Engineer: The target is a DUF3276 family protein from Bacteroidota, possibly just one domain of it: MTDDKGIASIKVAAGKRTYFIDAKKTKEGATYLKLSESKRLDNGEYERHQIMIFEEDINNIVEALRKILPHFKTYKKPETKSKMEQIKEKFSNAYKPWTEEDDLKLTELFCEGKKAKELSEIFQRNVGAINSRIEKLELK

The starting nanobody, numbered sequentially along its chain, is: EVQLVESGGGVVQPGGSLRLSCVASRIPVGSYLMAWYRQTPGNQRDWLATITRKGRLFYADSVKGRFTVSRDNAKNTVYLQMNSLRPEDTALYYCRDVYGNYWGQGTLVTVSS

Predicted complex (target, then binder):
Amino acid sequence: MTDDKGIASIKVAAGKRTYFIDAKKTKEGATYLKLSESKRLDNGEYERHQIMIFEEDINNIVEALRKILPHFKTYKKPETKSKMEQIKEKFSNAYKPWTEEDDLKLTELFCEGKKAKELSEIFQRNVGAINSRIEKLELK
Amino acid sequence: EVQLVESGGGVVQPGGSLRLSCVASRIPVGSYLMAWYRQTPGNQRDWLATITRKGRLFYADSVKGRFTVSRDNAKNTVYLQMNSLRPEDTALYYCRDVYGNYWGQGTLVTVSS
């Protein structure tokens, strides 16, 4: 397992203990989770423990954790919406490509004197996206 | 003081053509966003066409395929070529430096039989 490729690593510092959560890939291409604990002893040495959870078991382990975690009073259930999903809820056209019809309408409204904030509401895109498109269309 | 002077308006029969000119002073038209508008009595000015600094062209749907905007930087002039004119094209036509918000005095186009 020492020749396996590291994909990602997250460190959780907890005083004398440090946890590492690693995603790794074997030479054969199998992905696994490596959970490691490094504990500092009083003599300055480290005691280490690790568990490997292979990809076919990940869903079962995550579900088991879901069932156990509510027994911890400090556990806070994570939010279900990503930052991108929150932006899309505010601006229905966020991250959608600009069409030729949109460009024509933007040009018309800009030439009528509409400001970036008004255009943001009309097109359902944030002000940064409006200003970026105005520049790309050479309206400035 | 920036001045924009439109010319080339007149009376023309339906299906006819006119070329409007907008001569600018104290601004180089090739360095600014230039646009054409028209206005009928009792209404606001309608945007018709835009030419950008790099020569990109935009047209309102009502004139697309019939009107062409262009410019001649050496003469410091913006043009509007109007073809296949219709009675509803009767209006006062304006040239504008959009960013600087300078307007010309307008030139009248009348399309009637």

Analyst: Every structure and every gain, loss or tie in binding here is a computational estimate, not a measurement.

Engineer: The first candidate carries K54L and R96L. Nanobody K54, in CDR2, rests against target E138, and R96, in CDR3, hydrogen-bonds to the backbone of target C111. Is affinity enhanced over the starting sequence?

Analyst: No, predicted affinity is diminished, and the nanobody cannot be placed reliably. Leucine offers neither a positive charge near E138 nor a side-chain hydrogen bond, but either change could be responsible.

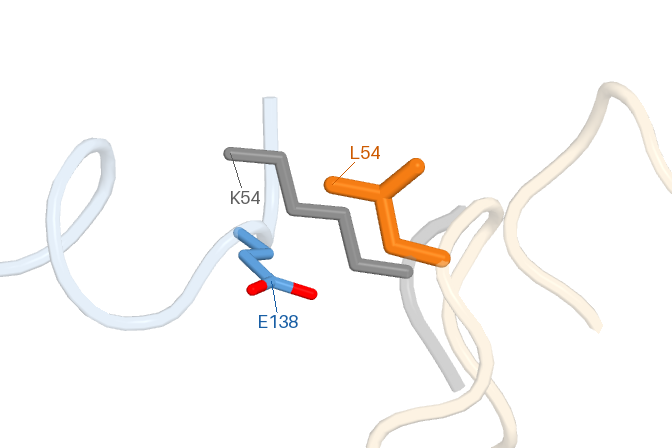
K54L beside target E138, with the old side chain gray, the new one orange and target residues blue. Here and below, any dashes link polar atoms that lie close in one sampled model; the discussion ignores those that don't recur across predictions.

Engineer: What do R53I, K54Y and F58R in CDR2 do to binding? R53 hydrogen-bonds to the target's K140 backbone, K54 meets E138, and F58 lies against T107 and L137.

Analyst: They weaken predicted binding and leave the binding mode uncertain. Arginine at 58 may suit that largely nonpolar patch poorly, though it is not tested alone.

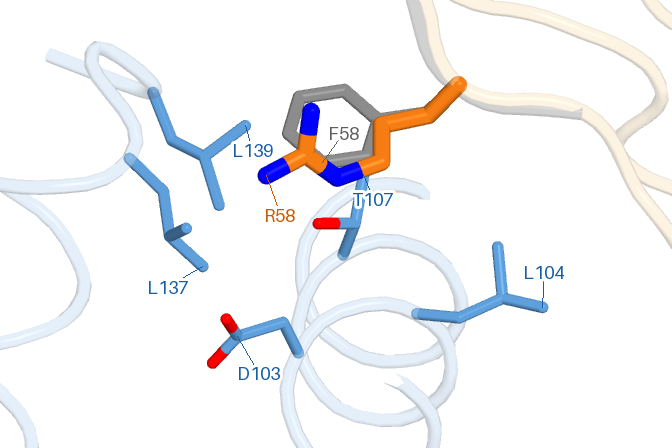
F58R overlaid on the earlier pose, near target T107 and L137.

Engineer: Is a candidate with T50W, K54Y and V98Y worth synthesizing for tighter binding? T50 in CDR2 and V98 in CDR3 both touch target C111, while K54 touches E138.

Analyst: No, it is predicted to bind worse, with no dependable placement. Large rings replacing both small side chains around C111 could crowd that helix.

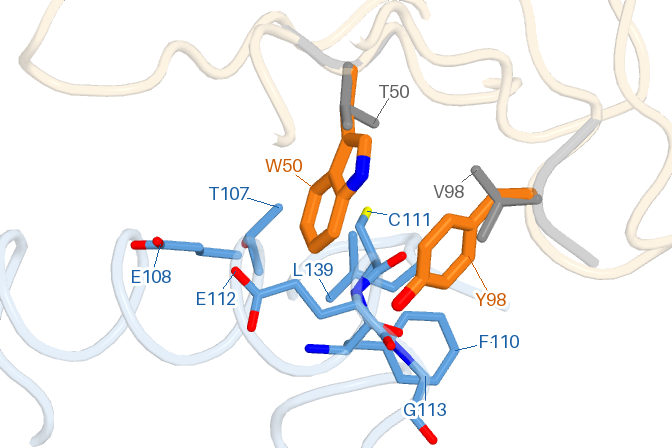
V98Y and T50W overlaid on the earlier pose, around target F110 and C111.

Engineer: Do L33Y and V98H enhance affinity? L33, in CDR1, sits against the target's F110 and L139, and V98 against C111.

Analyst: No, computed affinity falls, and the complex is poorly defined. Both changes add bulk and polarity to a hydrophobic surface, a plausible mismatch.

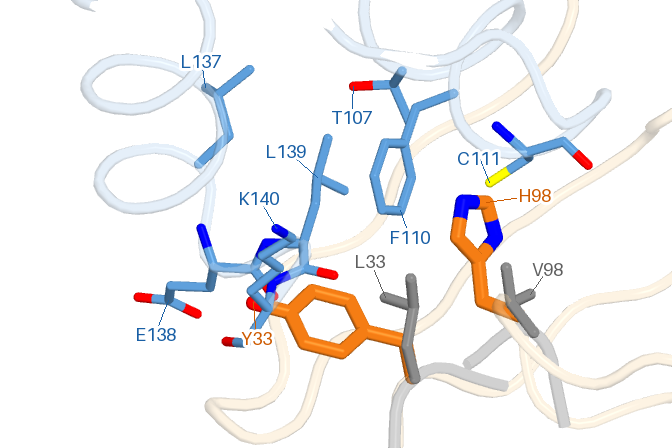
L33Y and V98H overlaid on the earlier pose, near target F110, C111 and L139.

Engineer: What about L33V, T52S and K54M? L33 contacts target F110 and L139. T52, in CDR2, touches and hydrogen-bonds to target E138, which K54 also meets.

Analyst: Modelled binding weakens, without a trustworthy structure to inspect. Shortening 33 and 52 may loosen the fit, and methionine removes a charge that complements E138.

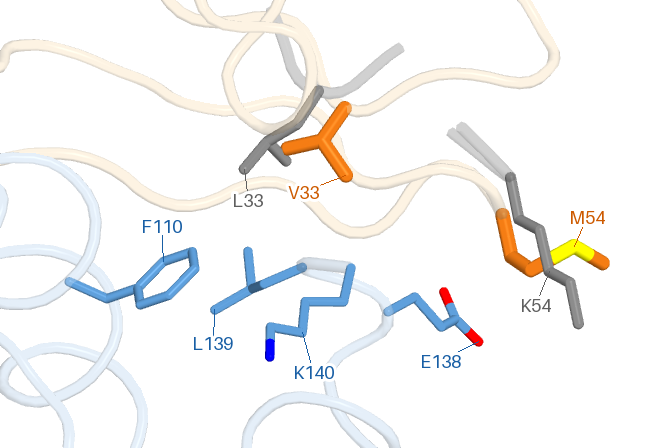
K54M and L33V near target F110, E138 and L139.

Engineer: Is L33F with F58L and Y59I worth making? L33 meets target F110 and L139, F58 meets T107 and L137, and Y59, in CDR2, grazes L104.

Analyst: No, binding is expected to be worse, and the pose is unresolved. All the replacements are hydrophobic, so shape may matter more than greasiness alone.

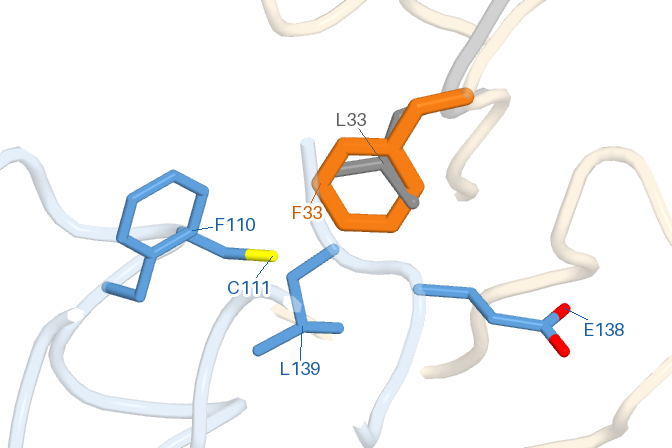
L33F near target F110 and L139.

Engineer: Do R56I and V98L improve affinity? R56, in CDR2, brushes the target's D103, K136, L137 and E138, and V98 touches C111.

Analyst: No, predicted affinity drops, with no settled arrangement of the chains. Isoleucine gives up a positive charge near acidic residues, and leucine may fit C111 less neatly than valine.

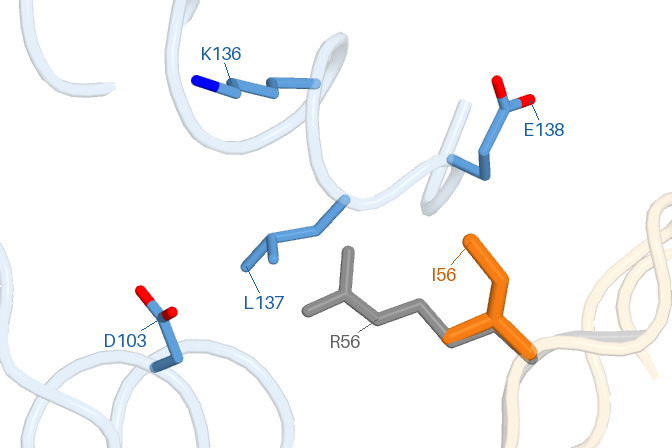
R56I near target D103, K136, L137 and E138.

Engineer: What does Y99W do to binding? Y99, in CDR3, has no consistent contact with the target.

Analyst: It greatly strengthens predicted binding, and this candidate becomes the parent sequence. W99 lies against the target's loop residues L139 and K140 and hydrogen-bonds to the L139 backbone. The larger indole apparently reaches a surface that tyrosine does not hold, outweighing the loss of nanobody R53's hydrogen bond to K140.

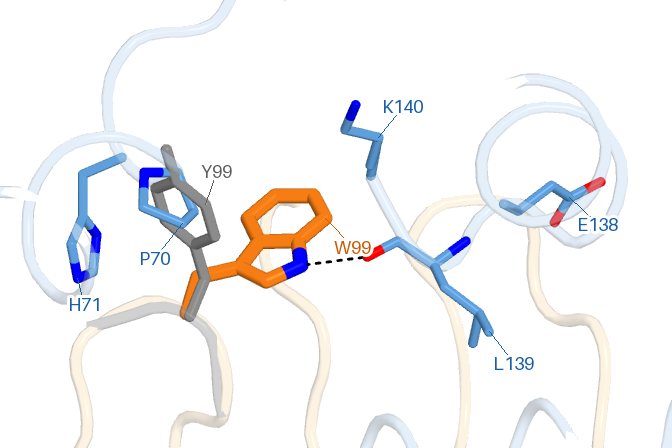
Y99W beside target L139 and K140, with the old binder overlaid on the new pose.

Engineer: Is L33R with T50Q and Y102F worth synthesizing? L33 touches target F110 and L139, T50 touches C111, and Y102, in CDR3, makes no lasting contact.

Analyst: No, it is predicted to bind far worse than the parent sequence and cannot be positioned with confidence. A charge between F110 and L139 could be costly, as could a longer polar side chain against C111.

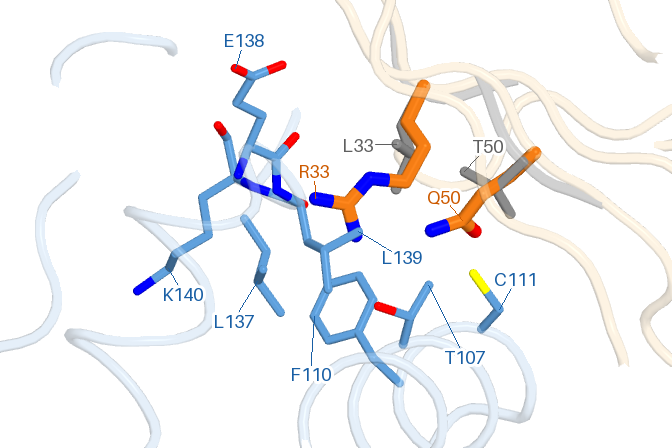
L33R and T50Q overlaid on the earlier pose, near target F110, C111 and L139.

Engineer: Do S31K, Y59L and R96F enhance affinity? S31, in CDR1, has no steady partner, Y59 grazes target L104, and R96 hydrogen-bonds to the C111 backbone.

Analyst: Yes, predicted affinity is enhanced, and all three join the parent sequence. K31 still has no steady partner, L59 grazes L104, and F96 only brushes C111. The nanobody shifts: its T50 gains T107 and its V98 settles against F110 and C111, while framework W47 leaves T107 and C111. This repacking may explain the gain, but no single change can be credited.

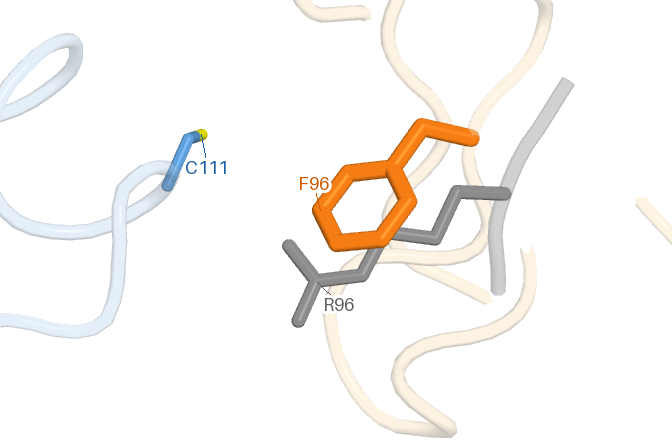
R96F beside target C111.

Engineer: What do T50S, F58T and V98I do? T50 now contacts target T107 and C111, F58 contacts T107 and L137, and V98 contacts F110 and C111.

Analyst: They sharply weaken computed binding, and no reliable complex emerges. Shrinking 50 and 58 probably removes cover from the target's helices, while isoleucine adds bulk at 98.

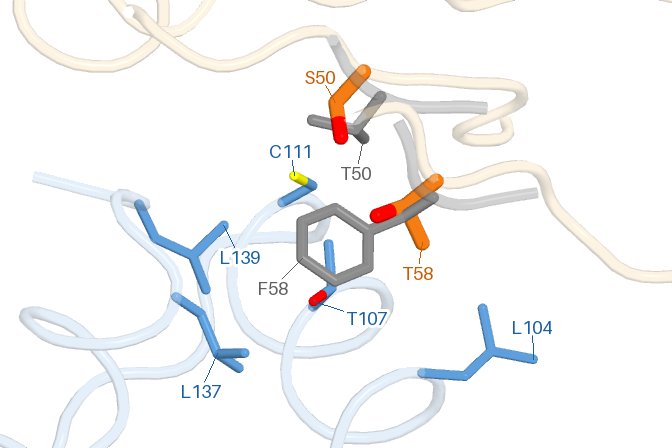
F58T and T50S near target T107, C111 and L137.

Engineer: Is R53I with K54Y worth making? R53 now only skims target K140, and K54 rests against E138.

Analyst: Probably not; predicted binding looks unchanged, so the parent sequence stays. I53 has no regular contact, and Y54 still rests against E138. Neither positive charge seems essential here.

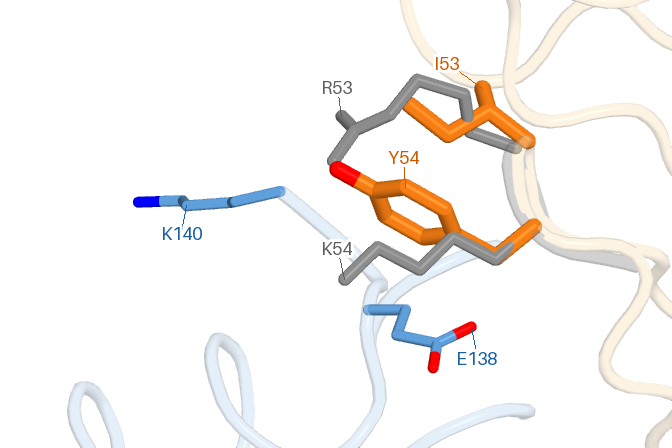
K54Y and R53I near target E138 and K140.

Engineer: Do T50A, R53D and R56K enhance affinity? T50 touches target T107 and C111, R53 skims K140, and R56 now leans on E138.

Analyst: No, modelled affinity is comparable, and the changes are not kept. A50 makes only light contact, and D53 puts a negative charge near E138. However, K56 touches L137 and E138, nanobody W47 regains C111, and F58 reaches L139. The gains and losses may cancel.

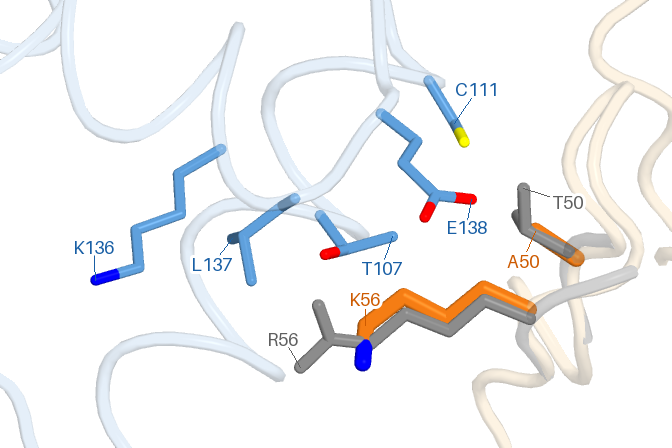
R56K and T50A near target T107, C111, L137 and E138.

Engineer: What do K54Y and F96S do to binding? K54 lies against target E138, and F96 brushes C111.

Analyst: They strengthen predicted binding, and both enter the parent sequence. Y54 keeps the E138 contact, while S96 has no steady partner. The nanobody's framework residues Y37 and W47 close onto C111, though T50 loses T107. A small residue at 96 may give the framework room. K54Y brings no gain alongside R53I, which points toward serine without isolating its effect.

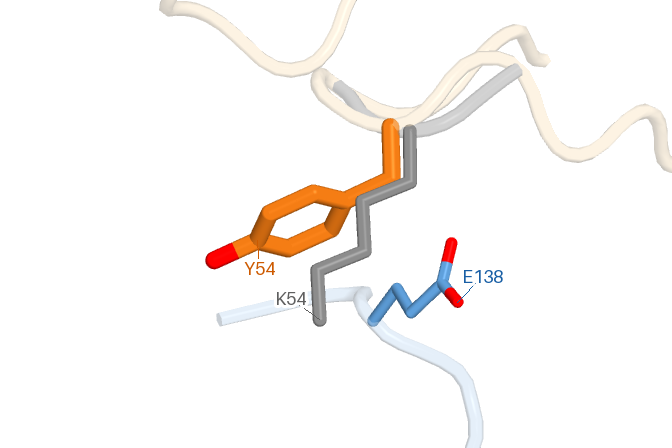
K54Y beside target E138.

Engineer: Is R56Q with L59S worth synthesizing? R56 leans on target E138, and L59 grazes L104.

Analyst: No, it is expected to bind far worse, with its placement uncertain. Losing the positive charge beside E138 would fit the earlier results with isoleucine and lysine at 56, but a small polar residue at 59 could also be responsible.

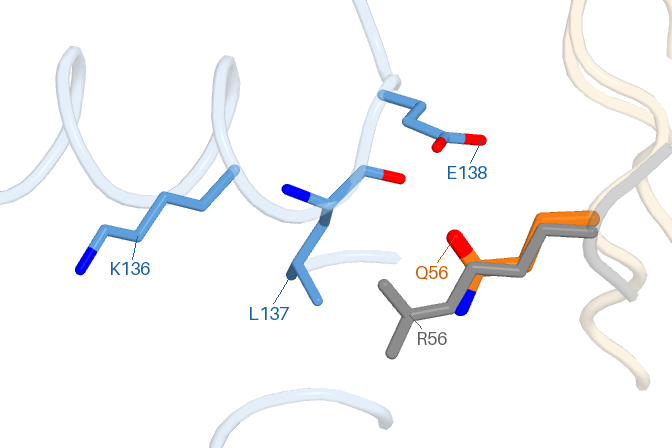
R56Q near target K136, L137 and E138.

Engineer: Do T52S and L59F enhance affinity? T52 touches and hydrogen-bonds to target E138, and L59 grazes L104.

Analyst: No, predicted affinity is greatly diminished. S52 preserves both interactions, and F59 still grazes L104, so the local contacts do not explain it. Elsewhere, nanobody L33 loses F110 and W47 loses L104, although W99 gains F110. The hydrophobic fit may be disturbed from a distance.

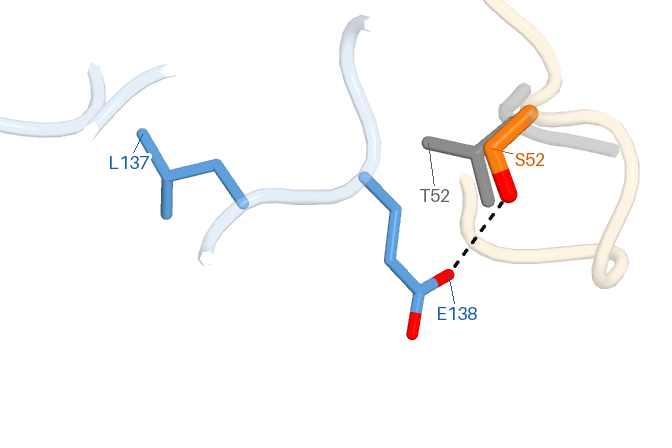
T52S near target L137 and E138.

Engineer: What do L33Q and W99Y do? L33 contacts target F110 and L139, while W99 lies against L139 and K140 and hydrogen-bonds to the L139 backbone.

Analyst: They weaken predicted binding severely, leaving no credible pose. Restoring tyrosine undoes an individually favorable change, and glutamine probably suits the nonpolar patch less well than leucine.

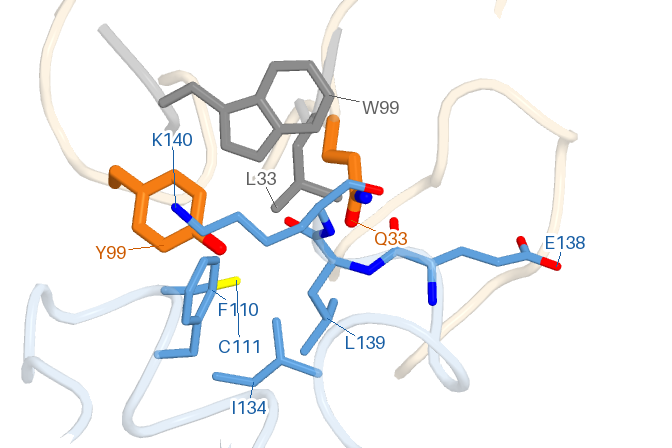
W99Y and L33Q overlaid on the earlier pose, near target F110, L139 and K140.

Engineer: Is L33V alone worth making? L33 bridges target F110 and L139.

Analyst: No, it is predicted to bind worse. V33 keeps L139 but loses F110, suggesting that valine is too short to span them. Nanobody W47 gains contact and a backbone hydrogen bond with target E112, but D46 also comes near that glutamate, pairing like charges.

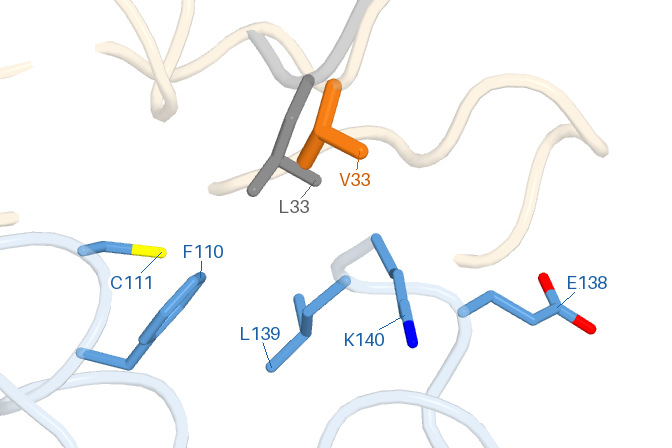
L33V near target F110 and L139.

Engineer: Which design comes out best overall?

Analyst: The parent sequence carrying S31K, K54Y, Y59L, R96S and Y99W is predicted to bind far better than the start, with moderate confidence in its interface. Its sequence is: EVQLVESGGGVVQPGGSLRLSCVASRIPVGKYLMAWYRQTPGNQRDWLATITRYGRLFLADSVKGRFTVSRDNAKNTVYLQMNSLRPEDTALYYCSDVWGNYWGQGTLVTVSS

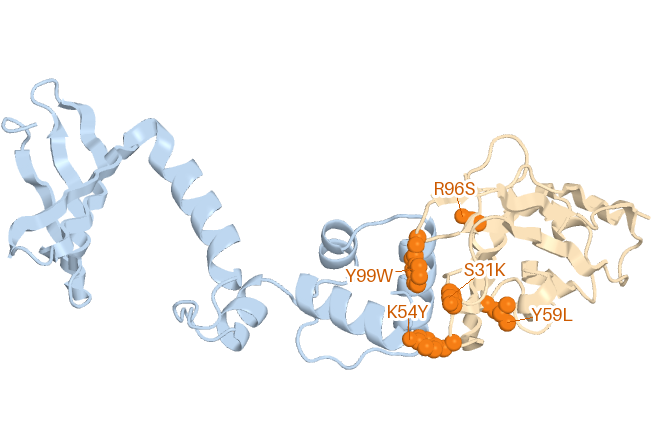
The final complex, with the target pale blue, the nanobody pale orange and side chains that differ from the start as orange spheres.

Engineer: What does this target want from a binder?

Analyst: The predictions favor closely fitted nonpolar contacts on its helices, with hydrogen bonds to the adjoining loop. The clearest preferences are tryptophan at nanobody position 99, against target L139 and K140, and leucine at 33, spanning F110 and L139.

Around target C111, they favor compact T50 and V98, with framework Y37 hydrogen-bonding to its backbone. Aromatic W47 covers target L104, T107, E108 and C111, and F58 covers T107 and L137. At target E138, the favored arrangement is a hydrogen bond from T52, with Y54 and a positive residue at 56 alongside. Position 96 can be small and forgo its hydrogen bond, and 53 tolerates variation.

The predictions argue against shortening 33 or making it polar, crowding 50 and 98, replacing the ring at 58, or neutralizing 56. Apart from Y99W and L33V, these lessons come from combined changes and remain tentative.